Swaps on a two-helix minibinder against a bacterial plastocyanin

The target is plastocyanin from a bacterium, with this sequence: MKPDKKTGLALTLLAALAAPLPAPAAAPAQVTVSIAGFAYGPAGLTVRPGTEVTWINHDQVPHTVTSRTGKPLASPALDTDDRYSHTFTQAGDFEYYCTVHPFMSGVVHVRQ
The binder is a 64-residue minibinder that starts from this sequence: SEKEEALEIAKEELNKLEAEVMRRVTERLRRAGASRRIILRVQELIIKIFEYLREEVKEAILNA

The predicted pose of the binder on its target:
């Protein structure tokens, strides 16, 4: 028995309507690092490329987020509740410190 | 190596100790009404003392 053209056409239209929708785009990854007690919390952080990292100073004294190699991190002095953000686009290890308190150190590991 | 591990342990512990000293001294001076200038001068001294201490500890480990 051959399926008639009406039955074949209905199946075709139903298959087109049942096609999977594209997955919603993932929200950009965002991570917060707290600066408190003369420390970065966490001091070691692992993220994927495309992650925005935001540092927030909770101390009553100023701090910076400054790359040891000069880039890409170059915050101004961050007073209490000030924020500094950077989006990491390249894989690698990005060491940083506070220019006011050089014993304060951290690292962002950017991994696929 | 044993020396590389000892250097890393010493660095981590000295950084923790400096943060604790800095936090305690800064808070006590602030509560006592010390000026911003005095607090900054004391913080600078603490940084210099710990810079010296790190070099002495590193030398002791490397020369053991």
């Amino acid at each position: 028995m051959k399926p008639d053209k009406k039955t074949g056409l209905a199946l075709t239209l139903l298959a087109a309507l049942a096609a999977p929708l594209p997955a919603p785009a993932a929200a950009p990854a965002q991570v917060t690092v707290s600066i408190a007690g003369f420390a970065y919390g966490p001091a070691g952080l692992t993220v994927r490329p495309g992650t925005e990292v935001t540092w927030i100073n909770h101390d009553q004294v100023p701090h910076t987020v400054t790359s040891r190699t000069g880039k890409p991190l170059a915050s101004p002095a961050l007073d209490t509740d000030d924020r500094y953000s950077h989006t990491f686009t390249q894989a690698g290890d990005f060491e940083y410190y506070c220019t006011v308190h050089p014993f304060m150190s951290g690292v962002v590991h950017v991994r696929q | 190596s044993e020396k590389e591990e000892a250097l890393e342990i010493a660095k981590e512990e000295l950084n923790k100790l400096e943060a604790e000293v800095m936090r305690r001294v800064t808070e006590r001076l602030r509560r006592a009404g010390a000026s911003r200038r005095i607090i900054l001068r004391v913080q600078e001294l603490i940084i210099k003392i710990f810079e010296y201490l790190r070099e002495e500890v590193k030398e002791a480990i490397l020369n053991a």
Every structure and every effect on binding described here is computed by a model, not measured, and whether any of these designs truly binds is unknown.

The first mutant carries Leu40Met and Ile47Val, both on the binder's second helix. In the starting design, Leu40 has no steady contact with the target, while Ile47 packs against the target's His101. The pair is predicted to strengthen binding, a plain gain, and this mutant becomes the incumbent. Met40 now lies against Pro62 and Val47 against Pro102. Elsewhere, the binder's Met22 reaches His101, Arg36 forms a salt bridge with Asp79, and Gln43 hydrogen-bonds to His101. The longer, flexible Met probably helps cover Pro62, but the two swaps are not separated.

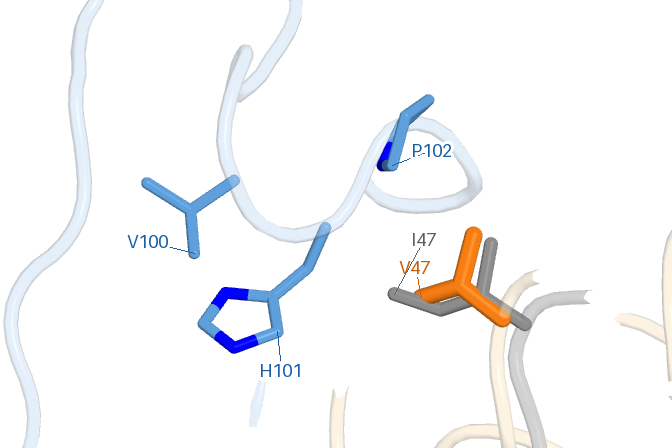
Ile47Val on the binder, with the old side chain gray, the new one orange and target residues Val100, His101 and Pro102 blue. Each close-up shows one of several predicted models, with close polar atoms joined by dashes; a bond that most other predictions lack is treated as absent in the text.

The next mutant combines Glu18Met on the first helix with Val47His on the second. In the incumbent, Glu18 packs against Phe103 and Val47 against Pro102. Predicted binding is far weaker, and the incumbent stays. The model does not settle on a placement for this mutant, so its new contacts cannot be read. His is more polar than Val, which may suit Pro102 less well, though either swap could be responsible.

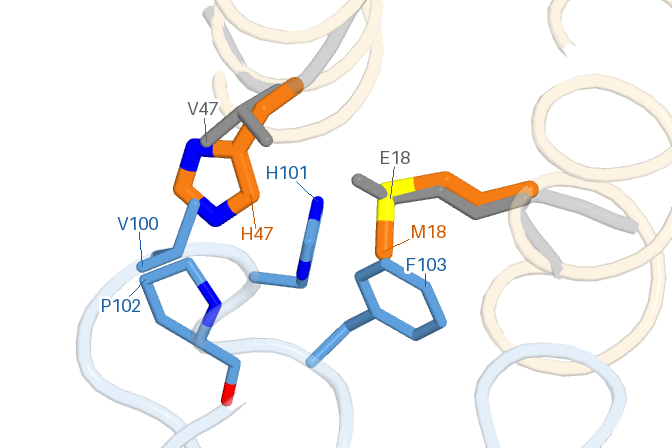
Glu18Met and Val47His, laid onto the earlier design's pose, near target residues Val100, His101, Pro102 and Phe103.

Glu18Ala is then tried alone, at the first-helix position that rests on Phe103. It is predicted to be severely damaging, and the incumbent is kept. No reliable contacts emerge for Ala18. The swap removes both the acid and most of the side chain's length, and the contacts do not say which matters.

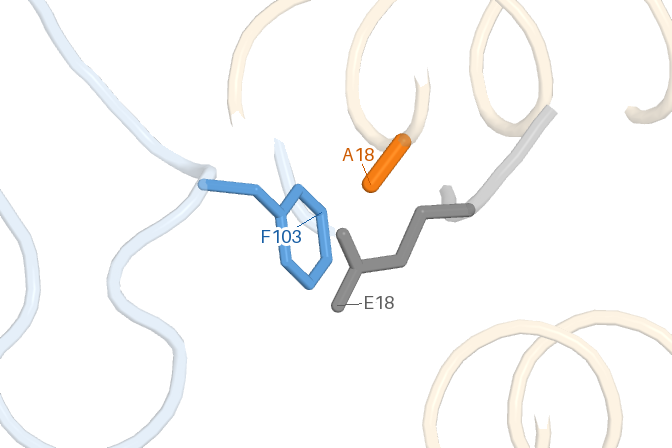
Glu18Ala beside target residue Phe103.

Another mutant places Tyr at two Arg positions: Arg23Tyr on the first helix and Arg36Tyr on the second. Arg23 packs against Phe38, and Arg36 holds the salt bridge with Asp79. This mutant is expected to be a much weaker binder, so the incumbent remains. Its pose is too uncertain to interpret. Tyr cannot replace the positive charge that faces Asp79, a likely part of the loss, although the Arg23 swap may contribute too.

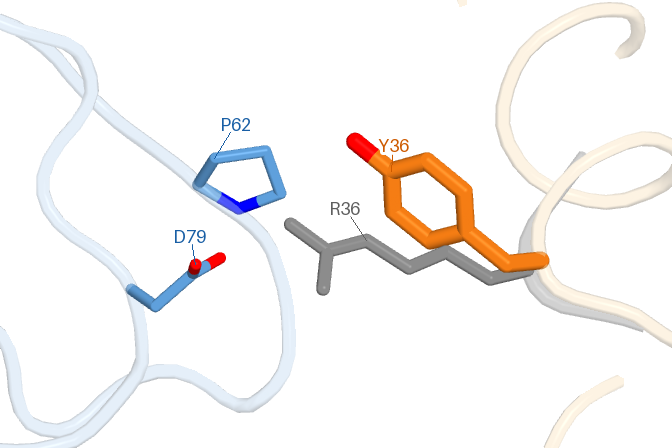
Arg36Tyr, laid onto the earlier design's pose, near target residues Pro62 and Asp79.

Glu18Ala returns, now joined by Met22Phe, also on the first helix. Glu18 touches Phe103, while Met22 sits among Phe38, His101 and Phe103. The model predicts a large loss, and the incumbent is unchanged. The interface is not placed with confidence. Glu18Ala alone already brings a large predicted loss, so this result cannot show what Met22Phe does.

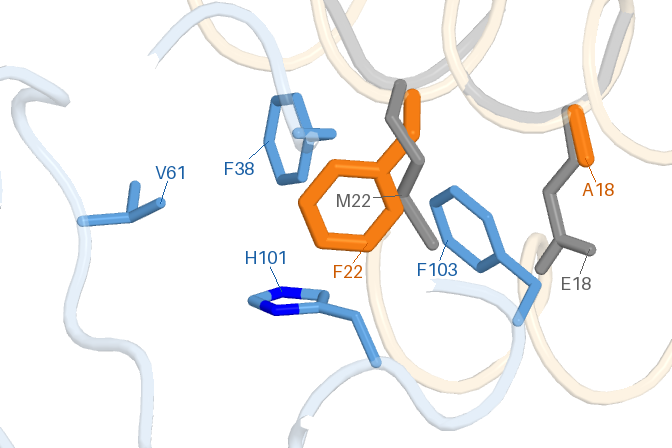
Glu18Ala and Met22Phe, laid onto the earlier design's pose, near target residues Phe38, Val61, His101 and Phe103.

In the following mutant, Met22Glu and Arg23Tyr change neighbors on the first helix. Met22 packs against Phe38, His101 and Phe103, and Arg23 against Phe38. Together they are predicted to weaken binding greatly, leaving the incumbent in place. Again the contacts are unresolved. A charged Glu is probably a poor substitute for Met beside two Phe side chains, but Arg23Tyr may share the blame.

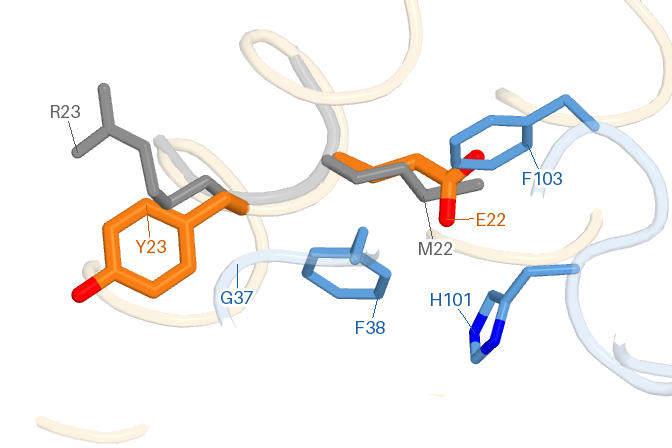
Met22Glu and Arg23Tyr, laid onto the earlier design's pose, near target residues Gly37, Phe38, His101 and Phe103.

Glu18Lys and Gln43Met come next, one on each helix. Glu18 packs against Phe103; Gln43 packs against Phe38 and hydrogen-bonds to His101. Predicted binding is far weaker, and the incumbent holds. The model offers no dependable view of either new side chain. Met cannot make the hydrogen bond that Gln43 makes, and Lys reverses the charge at position 18; the pair does not tell these effects apart.

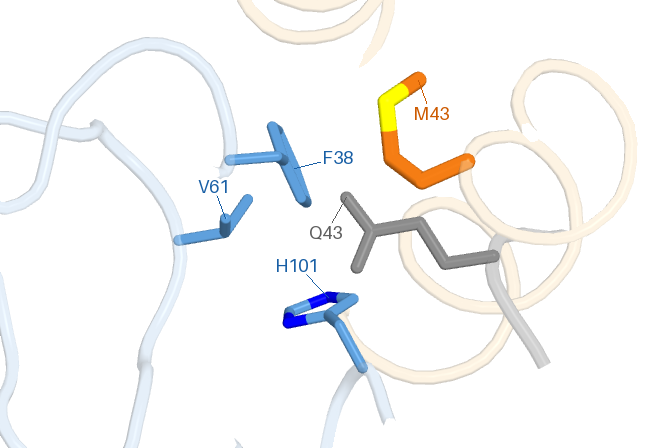
Gln43Met near target residues Phe38, Val61 and His101.

Met22Phe is also paired with Arg23Lys on the first helix. Met22 contacts Phe38, His101 and Phe103, and Arg23 contacts Phe38. This mutant, too, is expected to be a much weaker binder, and it does not replace the incumbent. Its contacts remain undefined. Lys keeps the positive charge of Arg, so charge loss at position 23 is not the explanation; the bulkier, aromatic Phe may fit poorly at position 22.

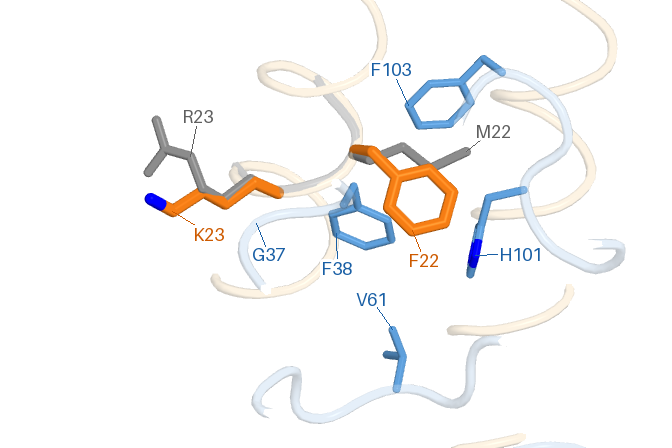
Met22Phe and Arg23Lys, laid onto the earlier design's pose, near target residues Gly37, Phe38, Val61, His101 and Phe103.

Met40Ser and Glu44Lys both fall on the second helix. Met40 packs against Pro62, whereas Glu44 has no steady contact with the target. A large predicted loss follows, so the incumbent carries on. No trustworthy pose is available for the new residues. Small, polar Ser likely gives up the nonpolar cover that Met provides over Pro62, though the charge reversal at position 44 could also matter.

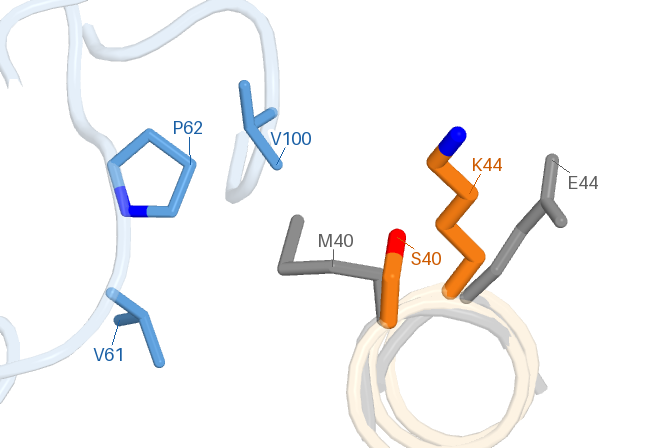
Met40Ser and Glu44Lys, laid onto the earlier design's pose, near target residues Val100, Pro62 and Val61.

Gln43Asn is a single swap on the second helix, where Gln43 packs against Phe38 and hydrogen-bonds to His101. It is predicted to strengthen binding greatly, and this mutant becomes the new incumbent. Asn43 keeps the hydrogen bond to His101 and also packs against that residue, while the contact with Phe38 passes to the binder's Thr26. Met40 additionally reaches Val61. The likely reason is that Asn retains the polar amide in a shorter side chain, letting nearby residues settle closer.

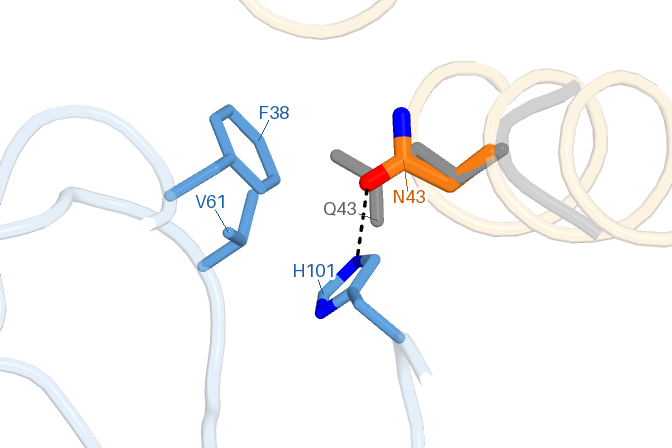
Gln43Asn near target residues Phe38, Val61 and His101.

Two first-helix swaps are then made on this incumbent: Glu27Asp and Arg30Ile. Glu27 has no steady contact with the target, and Arg30 packs against Gln60. The combination is predicted to be advantageous, a plain gain, and it takes over as the incumbent. Ile30 still packs against Gln60, and Asp27 still touches nothing steadily. The listed contacts therefore do not explain the improvement, nor which swap brings it.

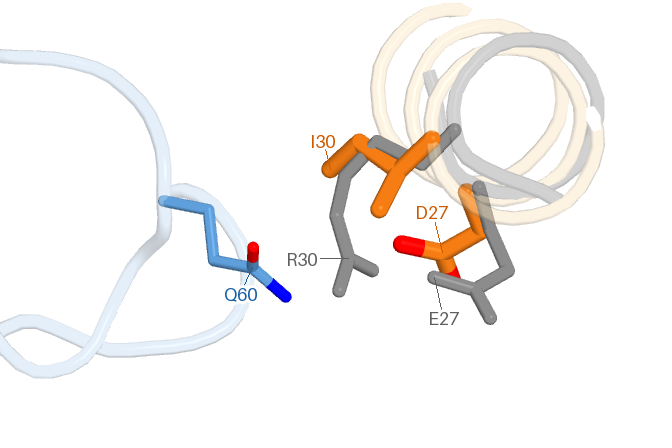
Glu27Asp and Arg30Ile near target residue Gln60.

Thr26Arg changes the first-helix residue that packs against Phe38. The model expects far weaker binding, and the incumbent stays. Arg26 has no confidently modelled contacts. A long, charged side chain probably does not fit where the small Thr meets Phe38.

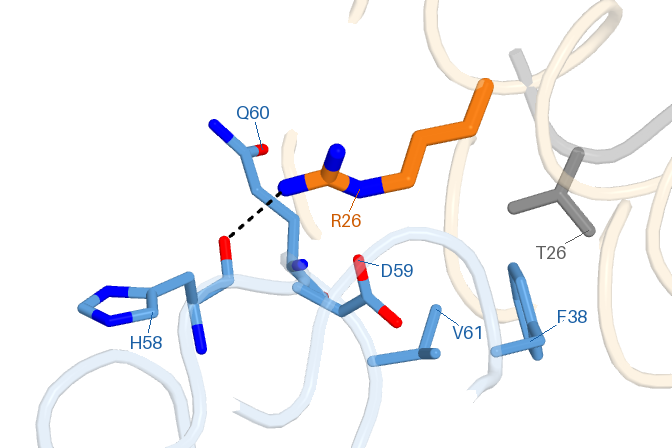
Thr26Arg near target residues Phe38, His58, Asp59, Gln60 and Val61.

The next mutant has two second-helix swaps, Val47Tyr and Arg54His. Val47 packs against Pro102, and Arg54 only grazes Phe103. Together they are predicted to be highly damaging, and the incumbent is retained. Tyr47 still meets Pro102, but His54 has no steady contact and the binder's Arg23 loses Phe38. The larger Tyr may disturb the surrounding packing, although the effect of Arg54His is not isolated.

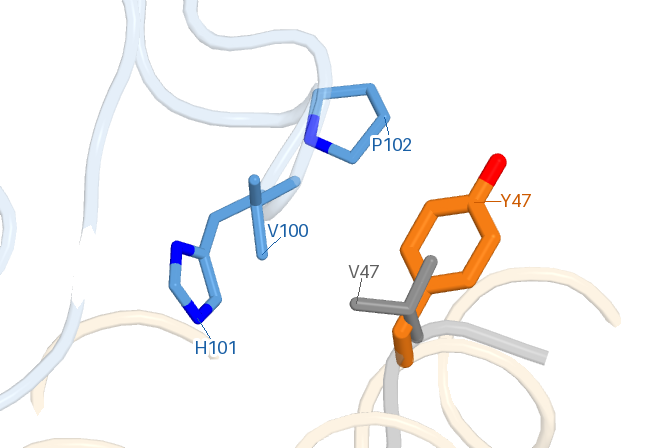
Val47Tyr near target residues Val100, His101 and Pro102.

Glu18Gln and Arg36Met change one residue on each helix. Glu18 packs against Phe103; Arg36 forms a salt bridge with Asp79, and its side chain hydrogen-bonds to the backbone of Gln60. The predicted loss is large, and the incumbent is not displaced. Gln18 still packs against Phe103, and Asn15 joins it there, but Met36 makes only slight contact with Gln60, Val61 and Pro62, and Val47 leaves Pro102. Losing the charged partner for Asp79 is a plausible cause, with a contribution from position 18 still possible.

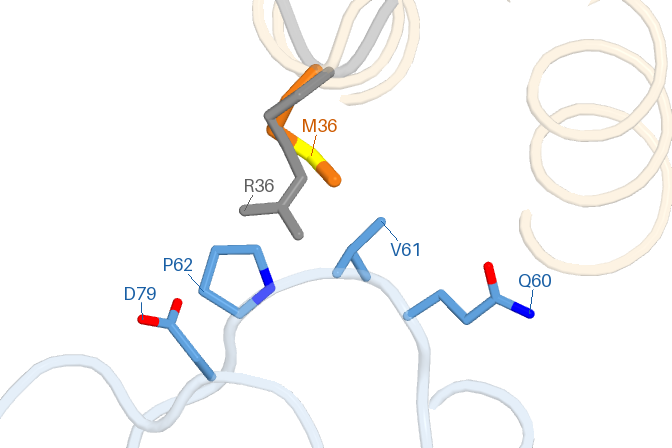
Arg36Met near target residues Gln60, Val61, Pro62 and Asp79.

Thr26Ile, on the first helix, is combined with Ile39Phe, on the second. Thr26 packs against Phe38, and Ile39 lightly touches Val61. This mutant is expected to be a far weaker binder, and the incumbent remains. Ile26 keeps Phe38, Phe39 packs against Gln60 and Val61, and Asn15 gains Phe103. Meanwhile, Met22 and Asn43 lose their packing on His101, and Arg23 loses Phe38. The added bulk may shift the helices away from those contacts.

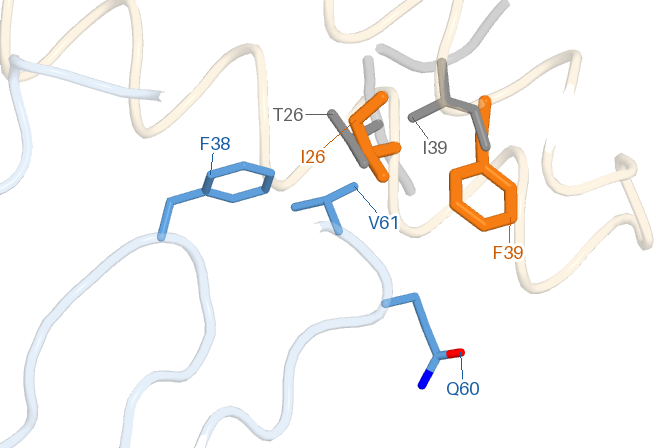
Thr26Ile and Ile39Phe near target residues Phe38, Gln60 and Val61.

Asn15Thr and Glu18Leu both lie on the first helix. Asn15 brushes Phe103, and Glu18 packs firmly against it. Predicted binding is much weaker, and the incumbent is unchanged. The new contacts cannot be read. Leu is nonpolar, so greasiness alone does not appear to meet the need at position 18, but the accompanying swap leaves doubt.

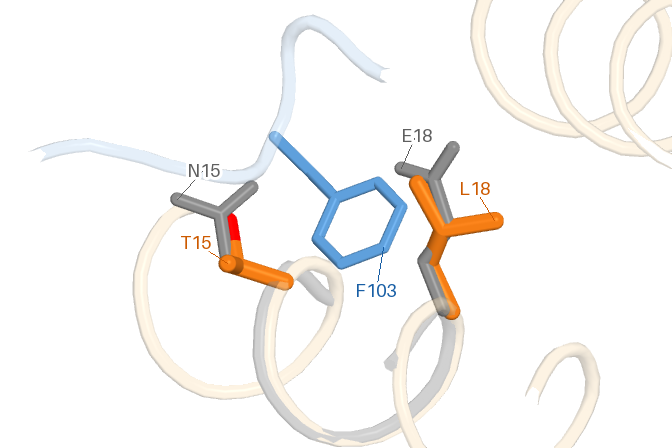
Asn15Thr and Glu18Leu, laid onto the earlier design's pose, near target residue Phe103.

The strongest predicted binder overall is the mutant carrying Leu40Met, Ile47Val, Gln43Asn, Glu27Asp and Arg30Ile, with a large predicted gain over the start: SEKEEALEIAKEELNKLEAEVMRRVTDRLIRAGASRRIIMRVNELIVKIFEYLREEVKEAILNA

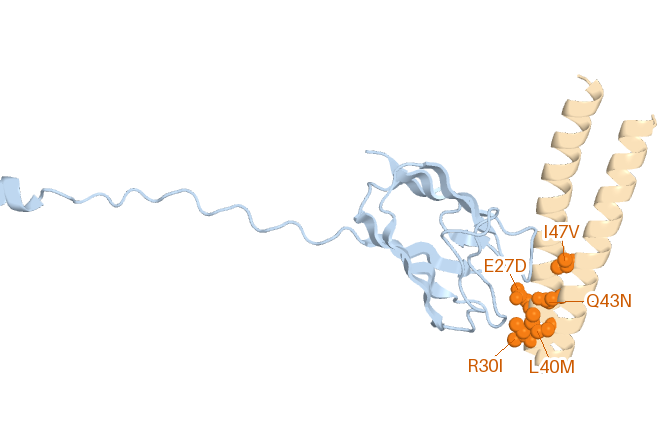
The whole complex, with the target pale blue, the binder pale orange and the side chains that differ from the start shown as orange spheres.

For this target, the predictions favor a first helix that covers Phe103 with Glu18 and Ala19, and Phe38 with Met22, Arg23 and Thr26. Glu18 is best left alone: Ala fails by itself, and Met, Lys, Gln and Leu all fail in pairs, even though Gln keeps the Phe103 contact. Position 22 favors flexible, nonpolar Met over Phe or Glu, and position 23 favors Arg over Tyr or Lys, though these swaps were only tested in pairs. At position 26, small Thr is favored; Arg is predicted to be damaging, and Ile is doubtful because it came with another swap. Ile30 suits Gln60, with its share of the gain unresolved.

On the second helix, Arg36 supplies a positive charge for Asp79 and a hydrogen bond to the backbone of Gln60; uncharged Tyr and Met both accompany large losses. Met40 gives nonpolar cover to Val61 and Pro62, where polar Ser looks unsuitable. Asn43 offers the clearest lesson, because it was tested alone: a short, polar side chain that can hydrogen-bond to His101 is strongly favored over Gln. Val47 provides compact, nonpolar contact with Pro102, and His or Tyr there is best avoided, with the caution that each was tried alongside another change.